A tryptophan in one helix of ribosomal RNA small subunit methyltransferase G, from Bacteroidota, marked the site for this design. Around it lay glycine-rich loops, small hydrophobic residues and several lysines and arginines.

Target sequence: MDLIQKYFPKLDETKLEELQKFSKYLLEWNAVVNLISRKDSEQIVERHILHSLSIVKFLEFKKPCRVMDLGTGGGFPGLPLAIFYPDVEFVLVDSIAKKIRVVDDIREKMNLKNVQAVCARAESIDGKFDFVVTRAVAPLIKLNGWVKEKISSKHNHSLKNGIIALKGGDLKGELSSFGHRVEQVPISTYFEEEFFESKSVVYLSY

Starting binder, a 70-residue minibinder: SNFDRLTPEEQEYVRIFMNQMGLSEEDYLEALALYLLLARASGENFDDIMNQGDEMEDYLEDYLEERKKR

Backbone model:
Amino acid sequence: MDLIQKYFPKLDETKLEELQKFSKYLLEWNAVVNLISRKDSEQIVERHILHSLSIVKFLEFKKPCRVMDLGTGGGFPGLPLAIFYPDVEFVLVDSIAKKIRVVDDIREKMNLKNVQAVCARAESIDGKFDFVVTRAVAPLIKLNGWVKEKISSKHNHSLKNGIIALKGGDLKGELSSFGHRVEQVPISTYFEEEFFESKSVVYLSY
Amino acid sequence: SNFDRLTPEEQEYVRIFMNQMGLSEEDYLEALALYLLLARASGENFDDIMNQGDEMEDYLEDYLEERKKR
């Protein structure tokens, strides 16, 4: 967790302990069911937990706030964010039952009150969200198509409600059709590790 | 090739995936295309695969690890 403290030096000790506990539970489960790529615990912290927390650098969520994690997989970015923001509601969605069973087990063992894990397609989820966060690879136009009816028009943050996606590589073609609604922030402006040099936070405003 | 057997939408997704992972070699493109063909053969809908979090990334990481053993 030294890497997390490097970029979040004022992080509450309780939240840091919870992130440590999360990484431990995830590693134990990953040995059984292949939730994420087969990396050691140090790479889980950098490539998954810290990567997820780049969204904290981009935008501060404030209650009341309801966030969907589209394609949560092993709980990313949703579980690190839910630990960071215990007063924000997170709905973690994946269509793979195995992934959701593990995420739900971790949620229960950690007693996370602000998390719901749902085995479903994102577009089938009831209700409205202030933000959709995702690390799923799908093109932004596809992500938008799935969730455009799920994003509330009631804005309560420093930015309009919308989609916040963790993406990588050359995004010019993928983003060009969205014009002024899209913003791309290189994660290297937040974190100096080489892994992030090709990674971006992509925000599509509603 | 496996890639040529994909629909245009599937081909675009594979190229986007490779771009996001920083990969350009044909062997990776063929491995990802094979993943999609096998998913199709087992009855999975391509839209469902895109709606999933990290299964295809996990597949690719296993492929990369096996290549390093050679």

The binder met the target with helices 1 and 3. Helix 1 lay along target V137, P139 and the stretch from K167 to D170. Helix 3 rested against the tryptophan, W146, and offered acidic side chains to target K99, R121 and K142. All structures and binding changes described here were computed by a prediction model, not measured. Each step mutated the best design so far and was compared with it.

## Step 1: Q52E, E61A and D62I

Following these mutations in helix 3, the complex showed impaired predicted binding. Binder Q52 had packed against target I96 and binder E61 against target S37, while D62 had no steady partner. The variant could not be placed with confidence, and the loss could not be assigned to any one mutation.

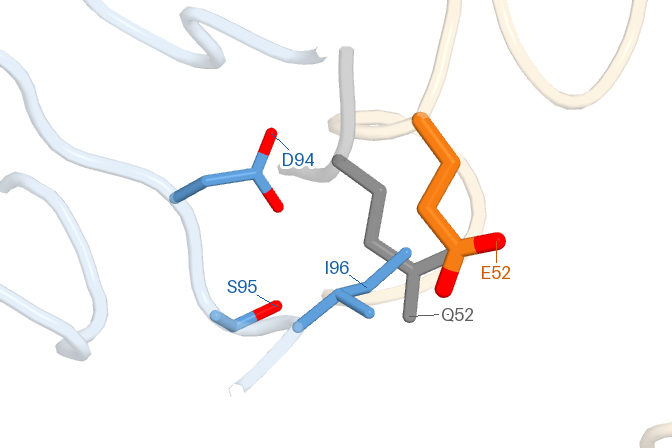
Q52E near target D94, S95 and I96, with the variant laid onto the earlier pose; in the close-ups, old side chains are gray, new ones orange and target residues blue. In every panel, a dashed line is a polar contact in that particular model; the text follows the consensus of the predictions, so the two can differ.

## Step 2: Q20E

The predicted result of Q20E, in helix 1, was essentially no change in binding. The glutamate kept the glutamine's packing against target K167 and G168 and added a salt bridge to K167, but sat near the like charge of target E174. Binder Y13 gained a hydrogen bond while D47 and G53 lost theirs. These effects may have cancelled, and the starting design was retained.

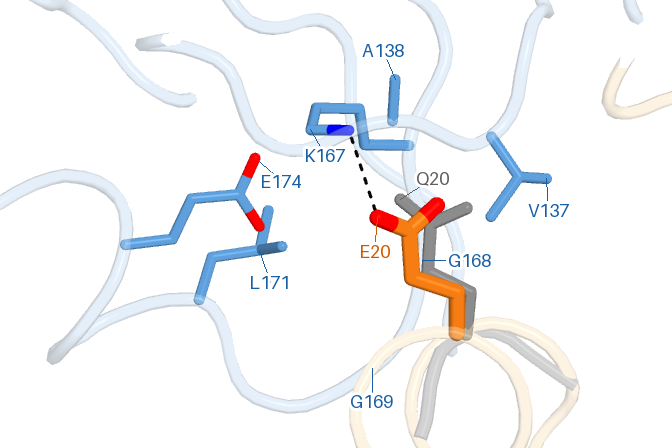
Q20E beside target K167, G168 and E174.

## Step 3: N51F

The N51F variant was predicted to bind better. The asparagine, in helix 3, had rested on target R121 and W146. The phenylalanine kept W146 and reached target L70, G71 and A136, while binder M50 gained packing against target A138. A flat, nonpolar ring probably suited this hydrophobic pocket better than a small polar amide. The mutation was carried forward.

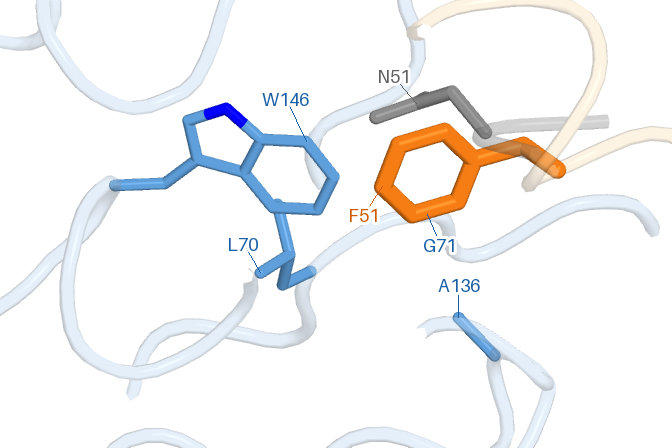
N51F among target L70, G71, A136 and W146, with the old binder laid onto the new pose.

## Step 4: F17V

Against the best design so far, the F17V variant's predicted hold on the target was looser. Binder F17, in helix 1, had packed against target V137, and with valine no reliable pose emerged. Valine is also hydrophobic, but it may have been too short to replace the ring, and its branched shape is less suited to a helix.

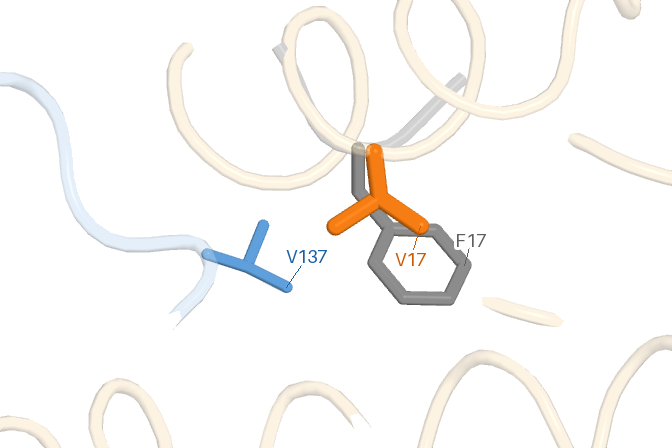
F17V next to target V137.

## Step 5: E9L, N19H and E55P

With these mutations, predicted binding was severely impaired. Binder E9 and E55 had formed salt bridges with target K142 and K99, respectively, and binder N19 had hydrogen-bonded to the backbone of target D170. The variant's position was uncertain. It had given up acidic partners for both lysines and put a proline in helix 3, so several causes were possible.

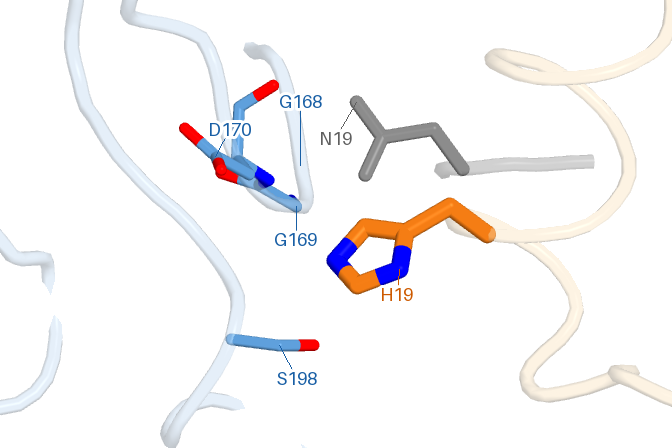
N19H beside target G168, G169, D170 and S198.

## Step 6: D47E

For D47E, in helix 3, the prediction was about the same binding. Both side chains packed against target W146. The longer glutamate exchanged a salt bridge with target K142 for one with R121, and came near the negative charge of target E123. One basic partner seemed about as good as the other, and D47 stayed.

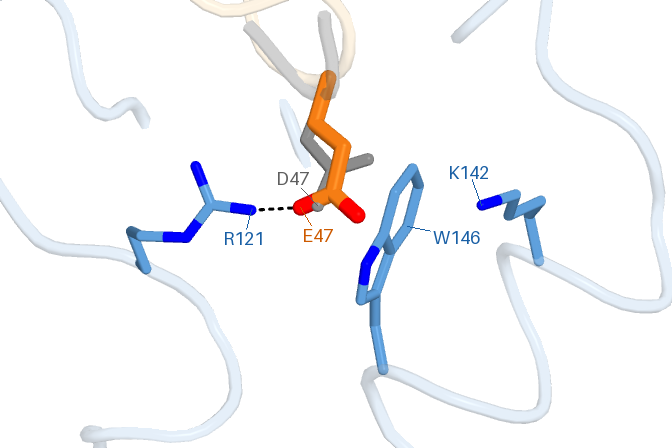
D47E among target R121, K142 and W146.

## Step 7: F17Q, N19H and E55W

This variant was predicted to bind far worse. It replaced the ring lying on target V137 with a polar group, changed the asparagine bonded to target D170, and removed the acid paired with target K99. No dependable pose was found. The result agreed with step 4 on the value of binder F17, but did not isolate it.

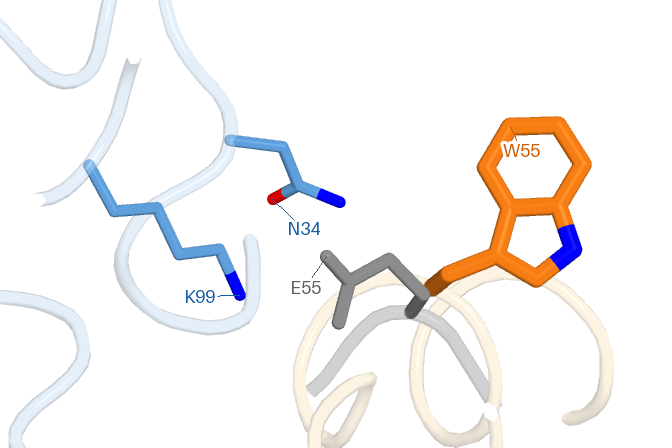
E55W near target N34 and K99, with the variant laid onto the earlier pose.

## Step 8: D48K

The D48K variant's modelled grip was weaker than that of the best design so far. The aspartate, in helix 3, had hydrogen-bonded to target S95 and formed a salt bridge with target R121. The lysine only grazed S95. Reversing the charge beside an arginine probably turned an attraction into a repulsion.

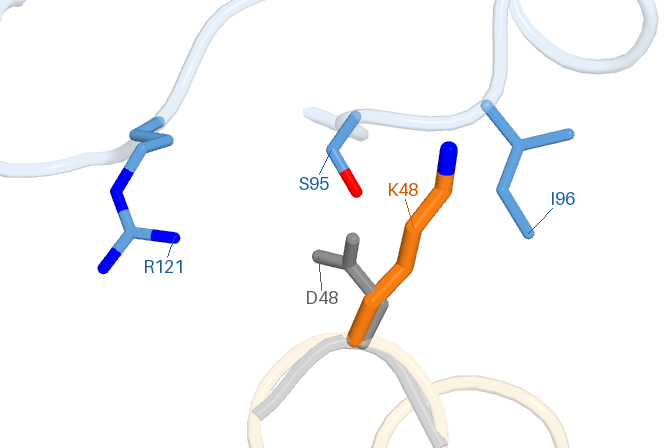
D48K near target S95, I96 and R121.

## Step 9: Q20N, E55R and E57P

Following these mutations, predicted binding declined. Binder N20 hydrogen-bonded to the backbone of target G168 but no longer packed against V137. Binder R55 rested on target N34 without the former salt bridge to K99, and P57 lost the glutamate's hydrogen bond to target S37. Binder F51 also lost touch with target A136. New polar contacts evidently did not compensate, though the mutations' separate shares were unknown.

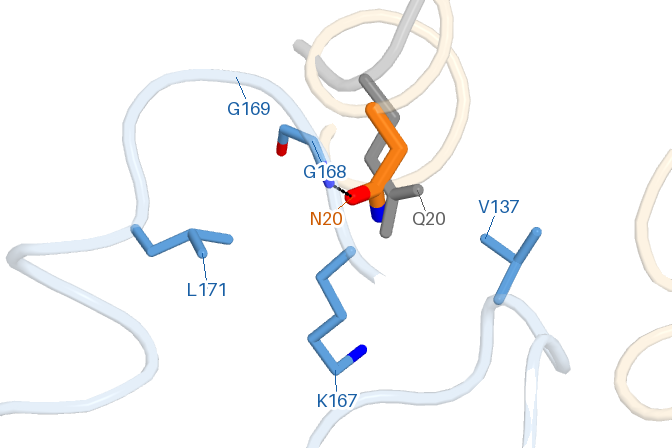
Q20N beside target V137, K167, G168 and G169.

## Step 10: D54E

D54E, in helix 3, was expected to leave binding roughly unchanged. The aspartate had packed against target I36 and S37 and bonded to the S37 backbone, close to the like charge of target D40. The glutamate packed against target L35 and I36 and formed a salt bridge with R135. This looked like an even trade, and D54 was retained.

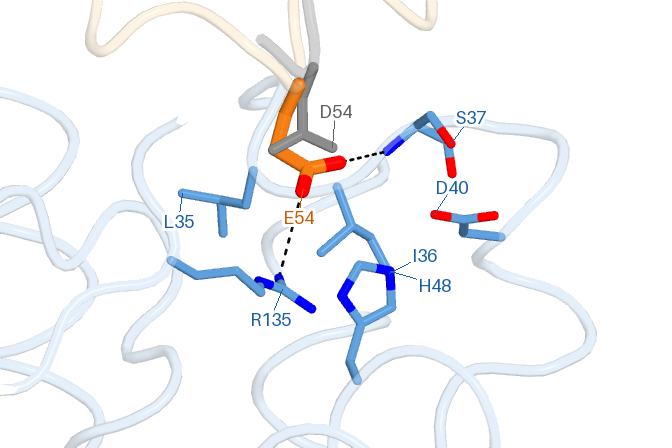
D54E among target L35, I36, S37, D40 and R135.

## Step 11: Q20E

Q20E, now made alongside F51, was predicted to bind better and was carried forward. The glutamate kept the glutamine's packing against target V137 and G168 and added K167, while binder Y13 gained a hydrogen bond to the V137 backbone.

In step 2 the same mutation had been neutral despite a salt bridge, which did not appear here. This time, however, no hydrogen bonds were lost elsewhere. Its value apparently depended on how the rest of the binder sat.

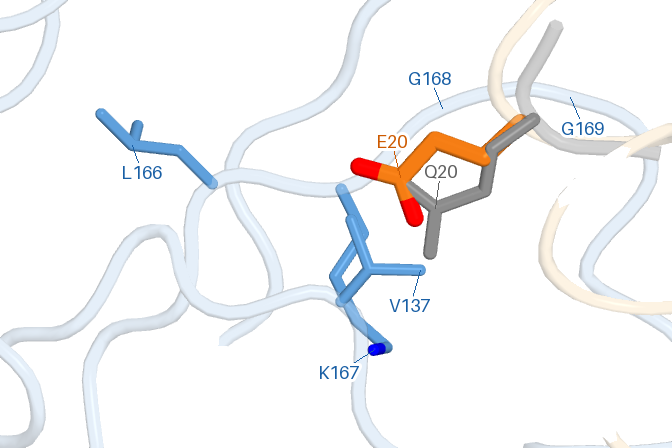
Q20E beside target V137, K167 and G168.

## Step 12: E20D, L29E and F51G

This variant's predicted hold was far looser than that of the best design so far. Glycine vacated the pocket that binder F51 had filled, leaving a backbone hydrogen bond to target K99, and binder D47 lost target K142 and W146 while gaining R121. Binder D20, like the equally short N20, traded packing against target V137 for backbone hydrogen bonds. Position 29, in helix 2, had no steady contact either way. Losing the ring was a plausible cause, but was not tested alone.

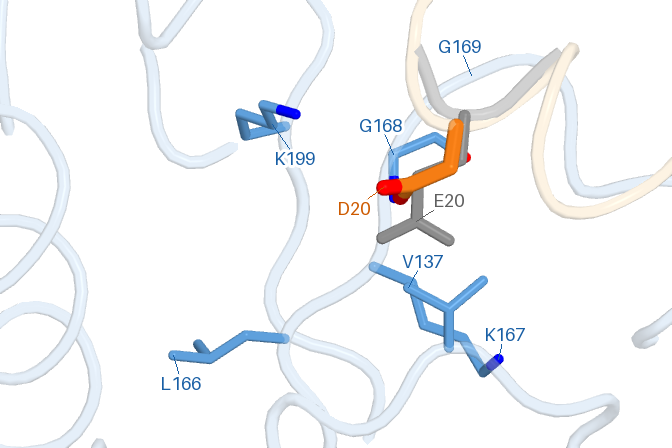
E20D near target V137, K167, G168 and K199.

## Step 13: E55P

Following E55P, the complex showed greatly impaired predicted binding and no trustworthy pose. The glutamate had packed against target N34 and paired with target K99. Proline removed the charge and, lacking a backbone NH, probably disturbed helix 3 as well. This mutation could have been enough to explain step 5. Every variant that replaced E55 had fared worse, although only proline was tested alone.

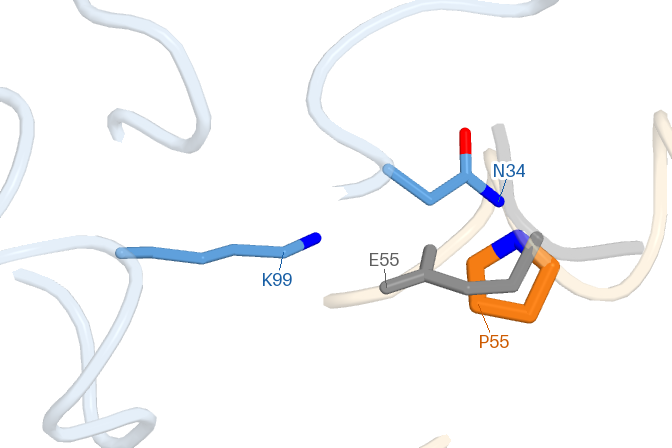
E55P near target N34 and K99.

## Step 14: I16A

The prediction for I16A, in helix 1, was a large loss of binding. The isoleucine had packed against target P139, whereas alanine only brushed P139 and V137. Binder Y13 lost its hydrogen bond to target V137, and distant binder E57 lost its packing against target S37. Hydrophobic bulk at position 16 seemed to help seat the whole binder.

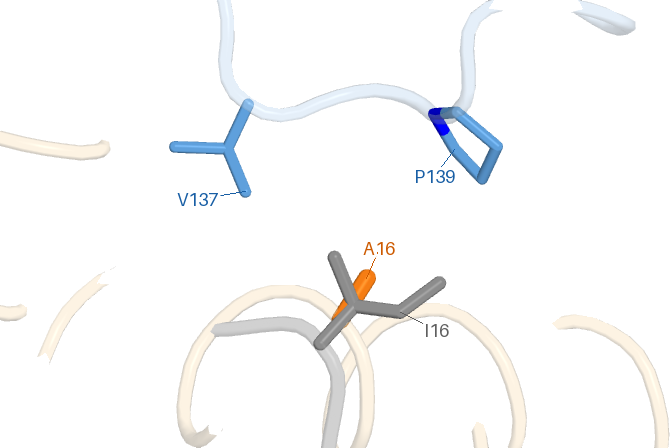
I16A facing target V137 and P139.

## Step 15: E57L, D58N and E61D

This helix 3 variant was predicted to bind better, and all its mutations were carried forward. Binder L57 still packed against target S37, giving up a hydrogen bond but removing a negative charge near target D40. Binder N58 kept its backbone-mediated hydrogen bonds with target R38, though it lost the aspartate's salt bridge there and a hydrogen bond to N34. Binder D61 formed a salt bridge with target K39, which the glutamate had scarcely reached. Better charge matching may have helped, but the credit belonged to the group.

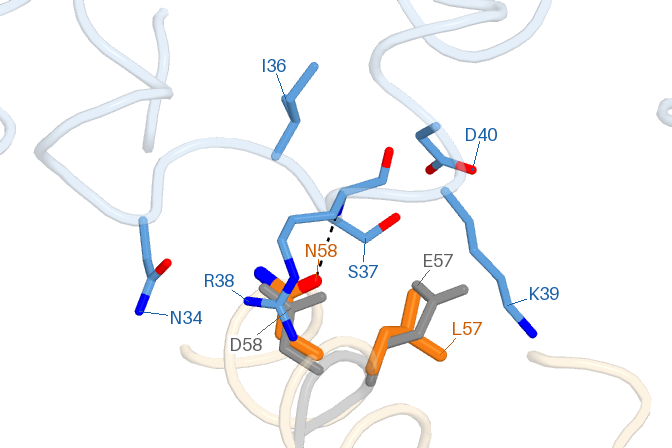
D58N and E57L along target N34, S37, R38, K39 and D40.

## Step 16: I16F, Y28Q and M56I

Compared with the best design so far, this variant had a firmer predicted hold, and it was carried forward. Binder I16 had by then been in only slight contact with target V137 and P139. The phenylalanine packed against both, and against A138 and E174. Binder E9 lost its salt bridge to target K142, and Y13 its packing against V137.

Positions 28 and 56 had no steady target contact before or after. The larger ring was therefore the likeliest contributor, consistent with step 14, although effects on the binder's own fold could not be excluded.

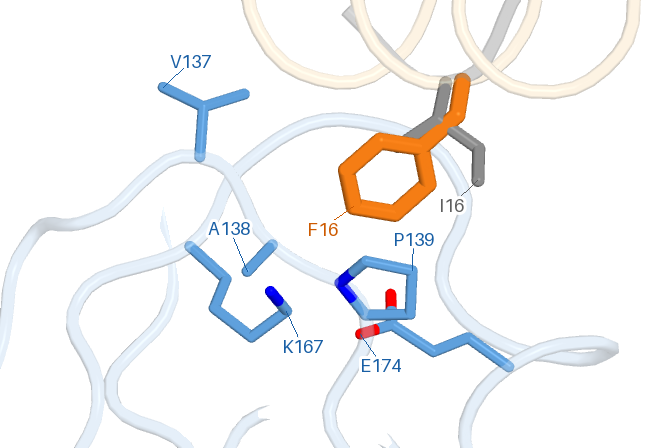
I16F against target V137, A138, P139 and E174.

## Step 17: F51L

With F51L, predicted binding was impaired. Leucine lost contact with target L70 and only skimmed G71, A136 and W146. Binder M50 lost its backbone hydrogen bond with target V137, although binder D47 gained a hydrogen bond to W146. Taken with the asparagine and glycine variants, this suggested that the pocket needed the size and shape of a ring as well as hydrophobicity.

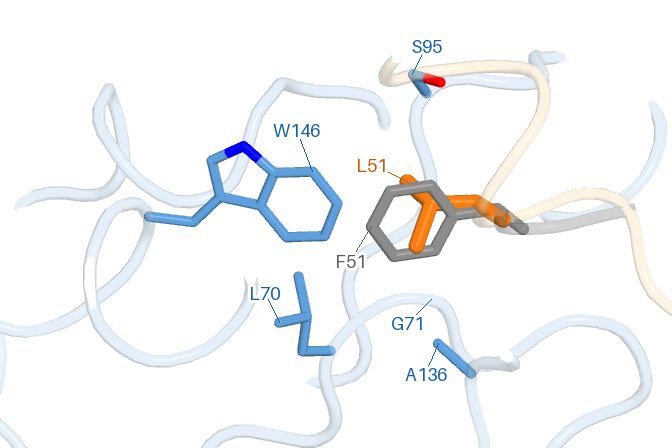
F51L among target L70, G71, A136 and W146.

## Step 18: L60I

The computed effect of L60I, in helix 3, was little or no change in binding. Neither side chain made steady contact with the target, so a swap between similar hydrophobic residues had little to alter. L60 was retained.

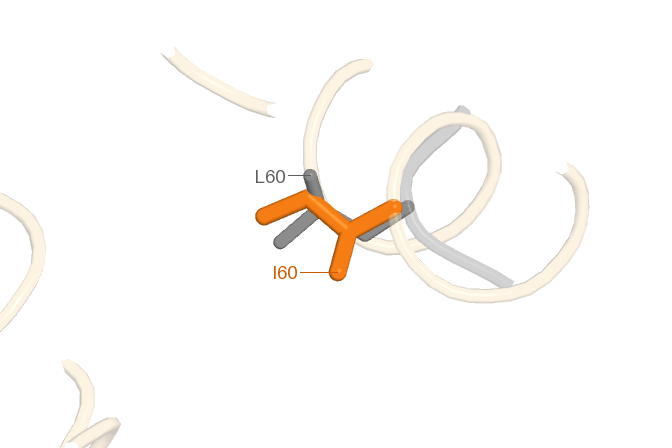
L60I, with no target residue close enough to be drawn.

## The final design

The best design overall came from step 16 and carried I16F, Q20E, Y28Q, N51F, M56I, E57L, D58N and E61D. It was predicted to bind far better than the starting design, with a confidently modelled interface.

Final sequence: SNFDRLTPEEQEYVRFFMNEMGLSEEDQLEALALYLLLARASGENFDDIMFQGDEILNYLDDYLEERKKR

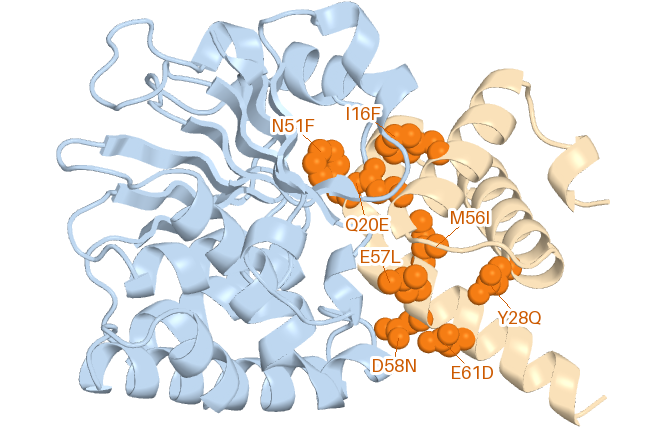
The final complex, with the target pale blue, the binder pale orange and the side chains that differ from the start as orange spheres.

The predictions favored large hydrophobic side chains at the center of the interface: phenylalanine at binder position 51 in the pocket of target L70, G71, A136 and W146, and bulky residues at 16 and 17, both phenylalanine in the end, over target V137 to P139. Binder M50 packed between these patches, and Y13 and N19 hydrogen-bonded to the target backbone. At position 20, glutamate was favored once F51 was present, and in the final model it paired with target K167.

Around this center, the predictions favored acids facing the target's basic residues: binder D48 at R121, E55 at K99, and D47 at K142, with either aspartate or glutamate tolerated at 47 and 54. Along target S37 to K39, they favored binder L57, N58 and D61 as a set. They argued against shrinking the side chains at 16, 17 or 51, placing a positive charge at 48, and introducing proline into helix 3.